# Designing a minibinder for a RusA family endodeoxyribonuclease

The target is the RusA family crossover junction endodeoxyribonuclease from Clostridioides mangenotii.

Target sequence: MKVEFTIPGECESKERPRFNKISGTVRTADKTRNFEEVVRLTYGRRHYFDDKPIVLTVNIYSKRPKKPKHIIPTKKDLDNMLKAVQDGLNGVAYKDDRYISDIHTSKRFSDNARIEVTIEDL

Starting binder sequence: QLAEMQAVIERQLARAKKLKPKQKKEYEKLVARYNAIEAAERPPEYLKQQYILLYGAINEFINQ

In silico complex, binder last:
Amino acid sequence: MKVEFTIPGECESKERPRFNKISGTVRTADKTRNFEEVVRLTYGRRHYFDDKPIVLTVNIYSKRPKKPKHIIPTKKDLDNMLKAVQDGLNGVAYKDDRYISDIHTSKRFSDNARIEVTIEDL
Amino acid sequence: QLAEMQAVIERQLARAKKLKPKQKKEYEKLVARYNAIEAAERPPEYLKQQYILLYGAINEFINQ
């Protein structure tokens, strides 16, 4: 089974816990939770991968800034962006992240900011 | 489903206003697009798709 879908727009990222454990947590939760809800709602009523290994591909496309310093997006860490997408799919595409055996991910500039996601059983 | 997406859009528009206060004209176009979707007499799946696309446009605006 293979599911492909696209989330339009810029990807958010999961923030790492900081030593400022009170104020930072509240702000992160609002931003990331909103994005994760969009991931969930975009996936919608697509296939649920029940009790099986998953190969996850997440290709992230961000708009080029006016003064880019590198040929790839560097504003957000790829692993944190990936985590936000993974967490948004929990409970709608699969039970949780423990079923993911393979991950393929990238970030690139594009004039069409989007996230291309593929979920496939192993 | 529609109500959840409307709440997401409203929260994201509030974020956009705080983060990009100097880009008032572009912000107002996003708000107008939201209002147009709310006024549309179209099937729920069409409206959901329009809200998802609008979220993407707001997020691009915030991240430029």

All structures and outcomes here are computed predictions, not laboratory measurements.

## The binder's N terminus and polar helix positions

The first trial makes Gln49Lys in the binder's third helix. The starting design, our first baseline, cannot be placed reliably on the target, so its residues have no assignable partners. The variant's predicted affinity is maintained. The added positive charge leaves the placement unresolved and is not kept.

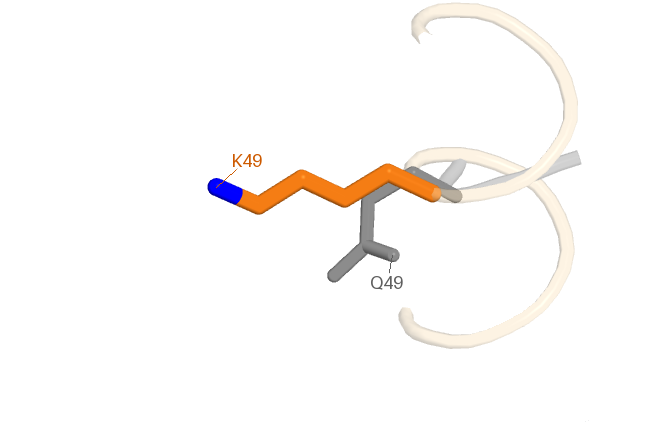
Gln49Lys, with the old side chain gray and the new one orange; target residues, blue in other close-ups, are too distant to be drawn. Only one of the repeated predictions is pictured each time, with dashes for its possible hydrogen bonds; the text follows the consensus of the predictions, so the two can differ.

Gln1Asn shortens the amide side chain at the binder's N terminus. Predicted binding holds. There is still no dependable interface to interpret, and the baseline stays.

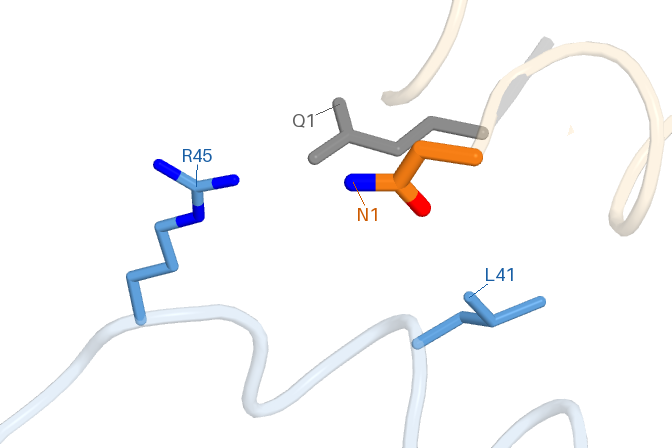
Gln1Asn, with target Leu41 and Arg45.

The next trial combines Glu4Arg in the first helix with Lys48His and Asn59His in the third. Modelled binding goes down. With the placement still uncertain, contacts cannot explain why.

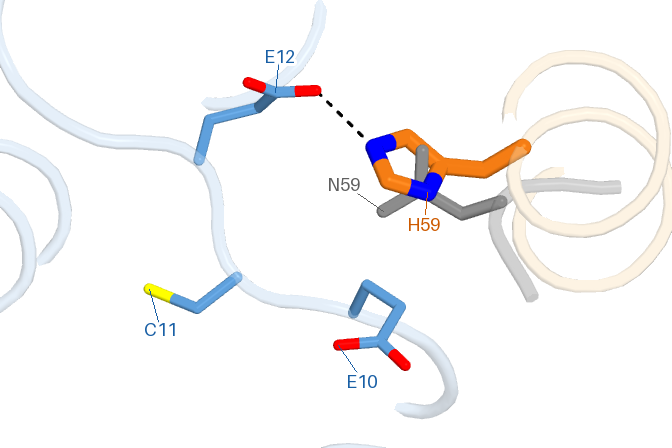
Asn59His, with target Glu10, Cys11 and Glu12.

Gln1Arg, Lys48Leu and Asn59Pro follow together, again on the starting design. Predicted affinity decreases, and no clear binding mode emerges. Proline may disturb the third helix, but its effect is not isolated.

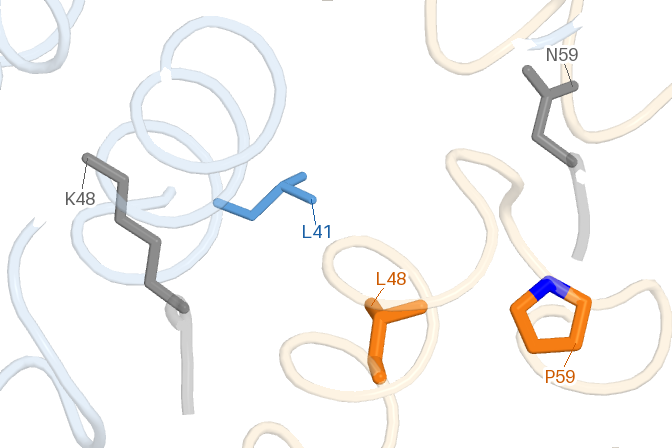
Asn59Pro and Lys48Leu, with the old binder laid onto the new pose and target Leu41 drawn.

Glu4Arg, Glu38Lys and Glu60Thr remove an acidic side chain from each helix. Predicted binding improves, and this variant becomes the baseline. The binder now has a defined position: Arg4 forms a salt bridge with target Glu37 and rests against Leu41, although the target's positive Arg40 is close. Thr60 meets target Lys63, while Lys38 finds no lasting partner. Shedding negative charge may suit a site bearing several glutamates, but no single substitution can take the credit.

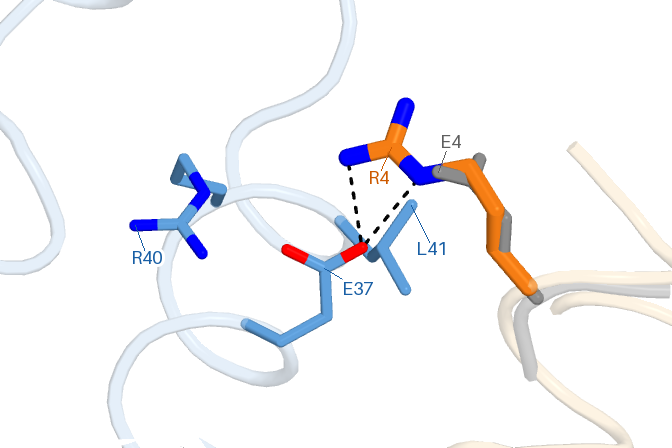
Glu4Arg, with target Glu37, Arg40 and Leu41.

## Along the target's helix and the neighbouring loop

Gln12Met replaces a first-helix residue that hydrogen-bonds to target Asn34. Computed binding goes up sharply, and the substitution joins the baseline. Met12 only grazes Asn34, but contacts change around it. Binder Val8 trades a backbone hydrogen bond to Asn34 for packing against target Val38, and binder Asn59 reaches target Gly9. Binder Arg15 loses its salt bridge to target Glu12, and binder Lys48 nears the target's positive Arg46. The gain may come from better seating of the helices, more than from the methionine's own contact.

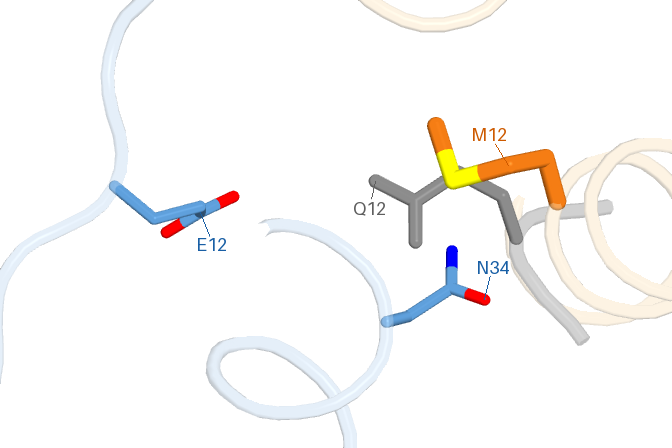
Gln12Met, with target Glu12 and Asn34.

Gly56Asp adds a side chain where the third helix lightly brushes target Pro8 and Gly9. Predicted affinity decreases greatly. Asp56 presses against Gly9, while binder Val8 and Arg15 lose their packing with target Val38 and Lys31, and binder Lys48 loses its hydrogen bond to the backbone of target Leu41. There is probably too little room here for a charged group that needs water around it.

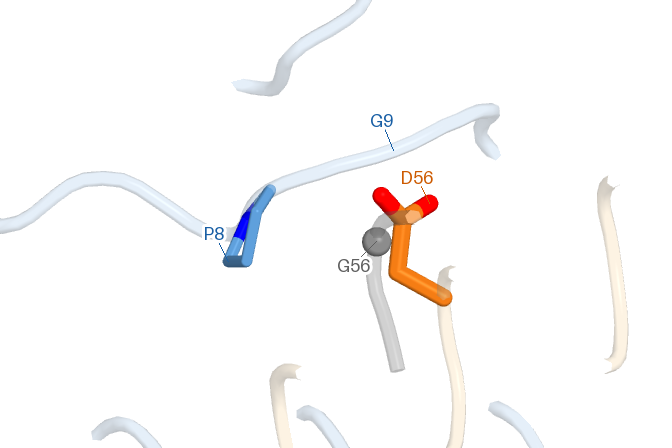
Gly56Asp, with target Pro8 and Gly9.

Arg4Asn replaces the arginine that pairs with target Glu37 and lies against Leu41. Modelled binding worsens. The short, neutral Asn4 scarcely reaches either residue, suggesting that arginine's charge and length outweigh any repulsion from target Arg40.

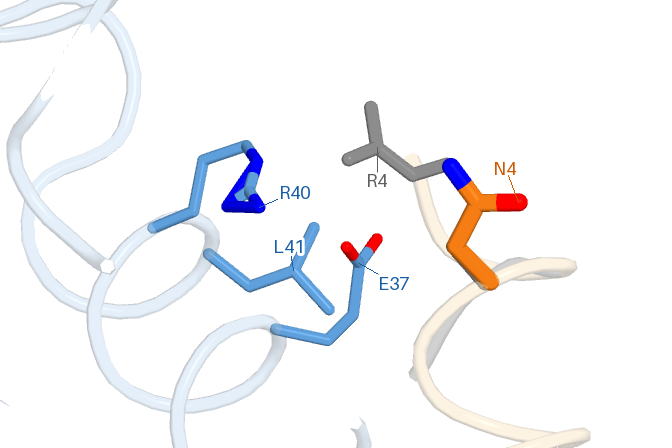
Arg4Asn, with target Glu37, Arg40 and Leu41.

Gln1Asp puts an acid where the baseline's glutamine leans on target Leu41. Predicted binding stays put, and the baseline is unchanged. Asp1 keeps the Leu41 contact. Binder Val8 loses its packing with target Val38, so that loss alone need not be costly.

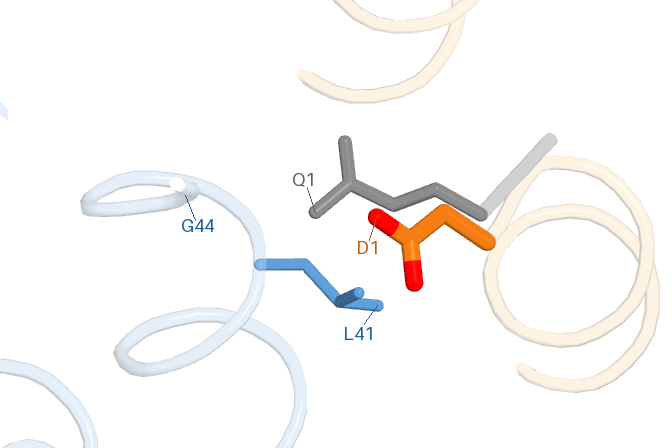
Gln1Asp, with target Leu41 and Gly44.

Lys48Asn, Ile52Tyr and Asn59Asp alter the third helix together. In the baseline, Lys48 hydrogen-bonds to the backbone of target Leu41, Ile52 nestles against target Pro8 and Thr42, and Asn59 lies over target Gly9 and Glu10, hydrogen-bonding to the latter's backbone. Predicted affinity decreases steeply, and the binder can no longer be placed reliably. Tyrosine may be too bulky, and aspartate may repel Glu10, but these effects cannot be separated.

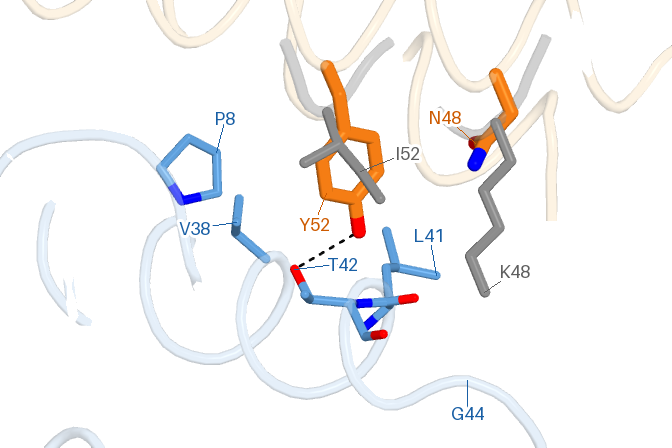
Ile52Tyr and Lys48Asn, with target Pro8, Val38, Leu41, Thr42 and Gly44.

## Around target Val38 and Leu41

Gln1Lys exchanges the glutamine beside target Leu41 for a positive residue. Computed binding worsens. Lys1 gives up that contact and sits near target Arg45, so charge repulsion is a likely cause.

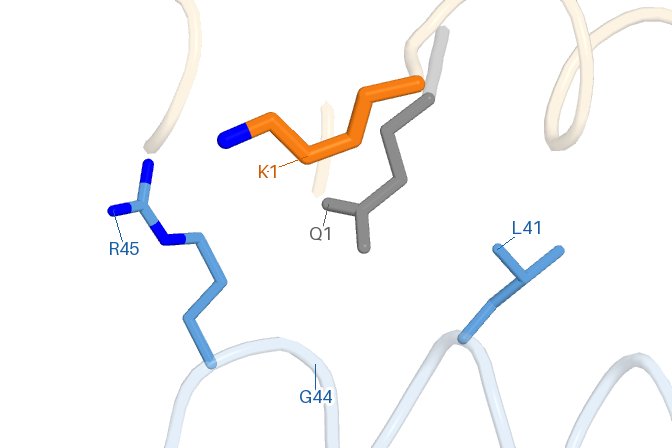
Gln1Lys, with target Leu41, Gly44 and Arg45.

Tyr55Phe removes the hydroxyl from a third-helix ring that rests on target Val38. Predicted binding goes down. Phe55 touches both Val38 and Leu41, and the binder shifts: its Met12, Leu53 and Thr60 gain contacts, while its Val8 leaves Val38 and its Lys48 loses the hydrogen bond to Leu41. The hydroxyl may favor the baseline's orientation, although it has no evident bonding partner on the target.

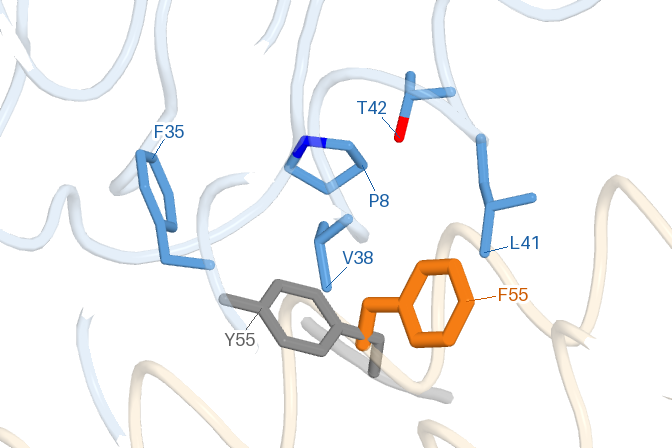
Tyr55Phe, with target Pro8, Phe35, Val38, Leu41 and Thr42.

Tyr55Trp enlarges the same ring against target Val38. Predicted affinity decreases greatly. Trp55 hydrogen-bonds to target Asn34 and contacts Phe35 and Val38, while binder Val8 parts from Val38. These contacts do not explain so large a drop; the bigger ring may crowd the interface.

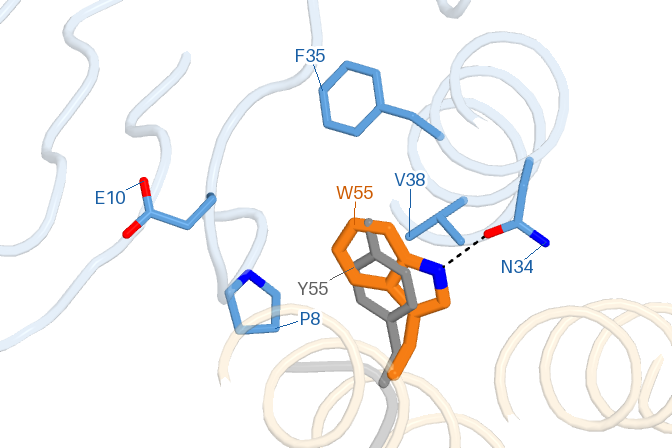
Tyr55Trp, with target Pro8, Glu10, Asn34, Phe35 and Val38.

Gln1Leu offers target Leu41 a hydrophobic neighbour in place of glutamine. Modelled binding holds, and the baseline stays. Leu1 makes only glancing contact with Leu41, and binder Arg15 regains its salt bridge to target Glu12 without evident benefit. Position 1 seems to contribute little through packing.

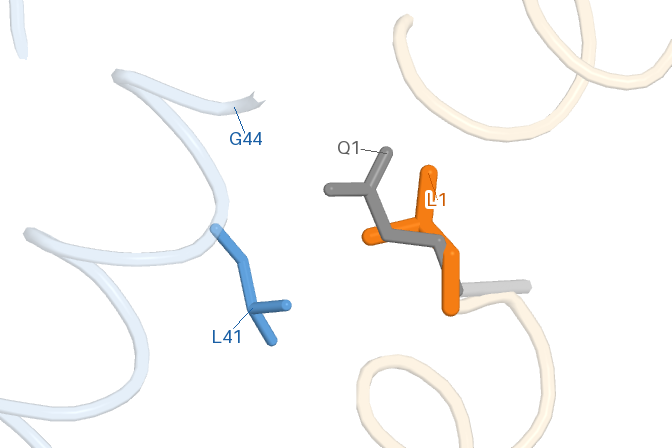
Gln1Leu, with target Leu41 and Gly44.

## From target Lys31 across to Glu10

Gln1Arg, Arg15Gly and Lys48Tyr come together. In the baseline, Gln1 and Lys48 engage target Leu41, and Arg15 lies along target Lys31. Predicted binding goes far down. Arg1 approaches target Arg45, Gly15 has no stable partner, and binder Val8 leaves target Val38. Tyr48 keeps the hydrogen bond to Leu41 and adds packing there. Repulsion at position 1 and a helix loosened by glycine are both plausible contributors.

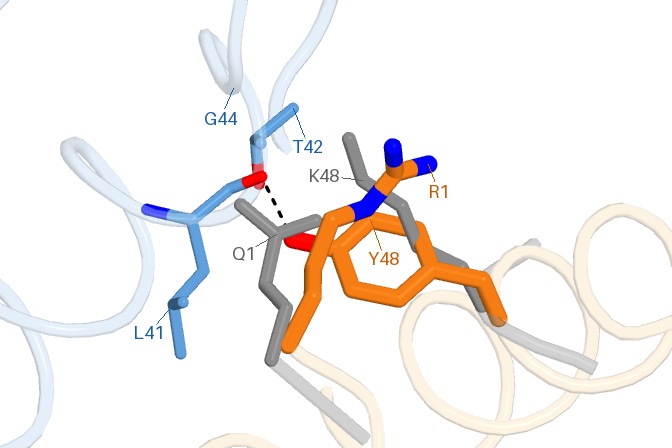
Lys48Tyr and Gln1Arg, with target Leu41, Thr42 and Gly44.

Arg15His, Ile52Thr and Tyr55Pro change the residues that touch target Lys31, the Pro8 and Thr42 patch, and Val38, respectively. Computed affinity decreases sharply, and the binding mode becomes uncertain. A mid-helix proline and reduced hydrophobic surface could each be responsible, though neither is tested alone.

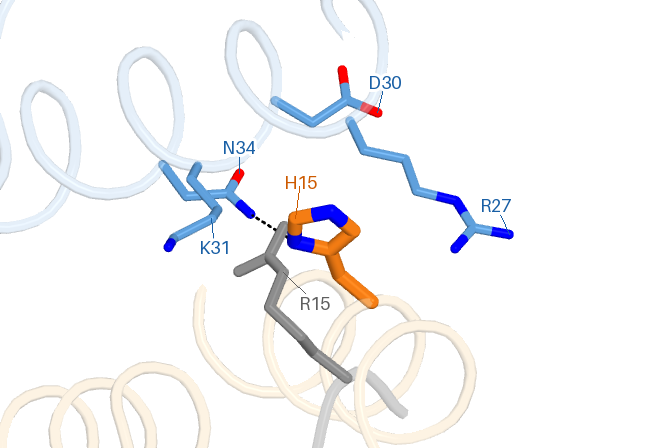
Arg15His, with target Arg27, Asp30, Lys31 and Asn34.

Thr60Met lengthens a third-helix residue that has no persistent target contact in the current baseline. Predicted binding improves, and the substitution is kept. Met60 lies against target Gly9, Glu10, Lys63 and Ala113, and binder Lys48 gains packing with target Thr42. The long, flexible side chain probably covers a surface that threonine cannot span.

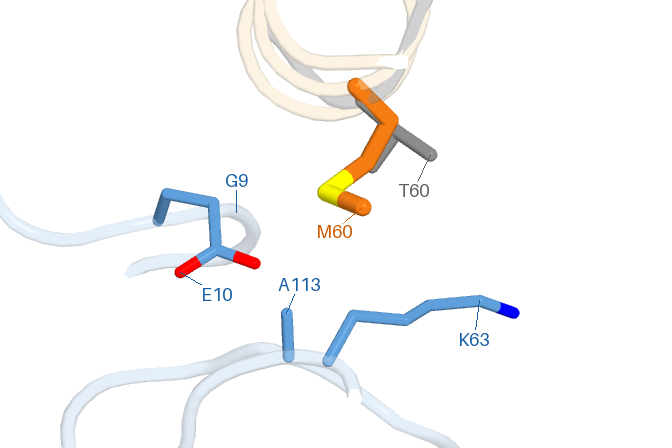
Thr60Met, with target Gly9, Glu10, Lys63 and Ala113.

## The whole interface

The best design carries Glu4Arg, Gln12Met, Glu38Lys and Glu60Met relative to the start. Its interface is modelled with confidence, and its predicted binding is far better.

Final binder sequence: QLARMQAVIERMLARAKKLKPKQKKEYEKLVARYNAIKAAERPPEYLKQQYILLYGAINMFINQ

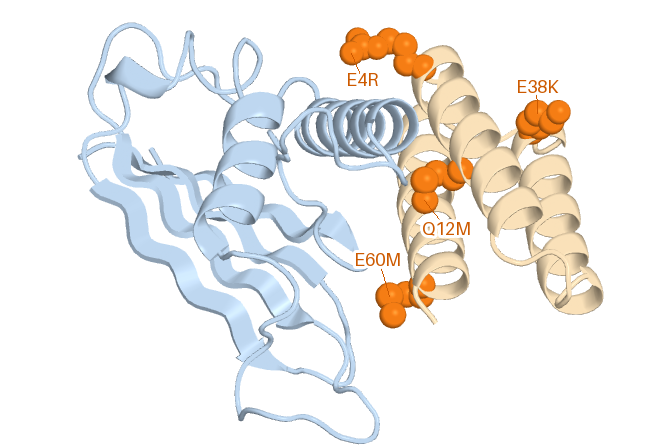
The final complex, with the target pale blue, the binder pale orange and side chains that differ from the start as orange spheres.

The predictions favor a binder whose first and third helices cover the target's helix from Lys31 to Thr42 and the adjacent Pro8 to Glu10 segment. On the first helix, they favor a long, positive side chain at position 4 to reach target Glu37, and methionine over glutamine at 12. Binder Met5 and Val8 supply nonpolar packing and Arg11 hydrogen-bonds to target Asn34, although none of these is varied.

On the third helix, they favor tyrosine at 55, glycine over aspartate at 56, and a long hydrophobic side chain such as methionine at 60. Hydrophobic Ile52 and the hydrogen bonds from Lys48 and Asn59 to the target's backbone also appear worth keeping, though the evidence comes only from combined substitutions.

The predictions disfavor positive charge at binder position 1 near target Arg45, phenylalanine or tryptophan at 55, and, less certainly, proline within the third helix. Extra contacts alone are no guide: they accompany better predicted binding at position 60, but worse at 55 and 56.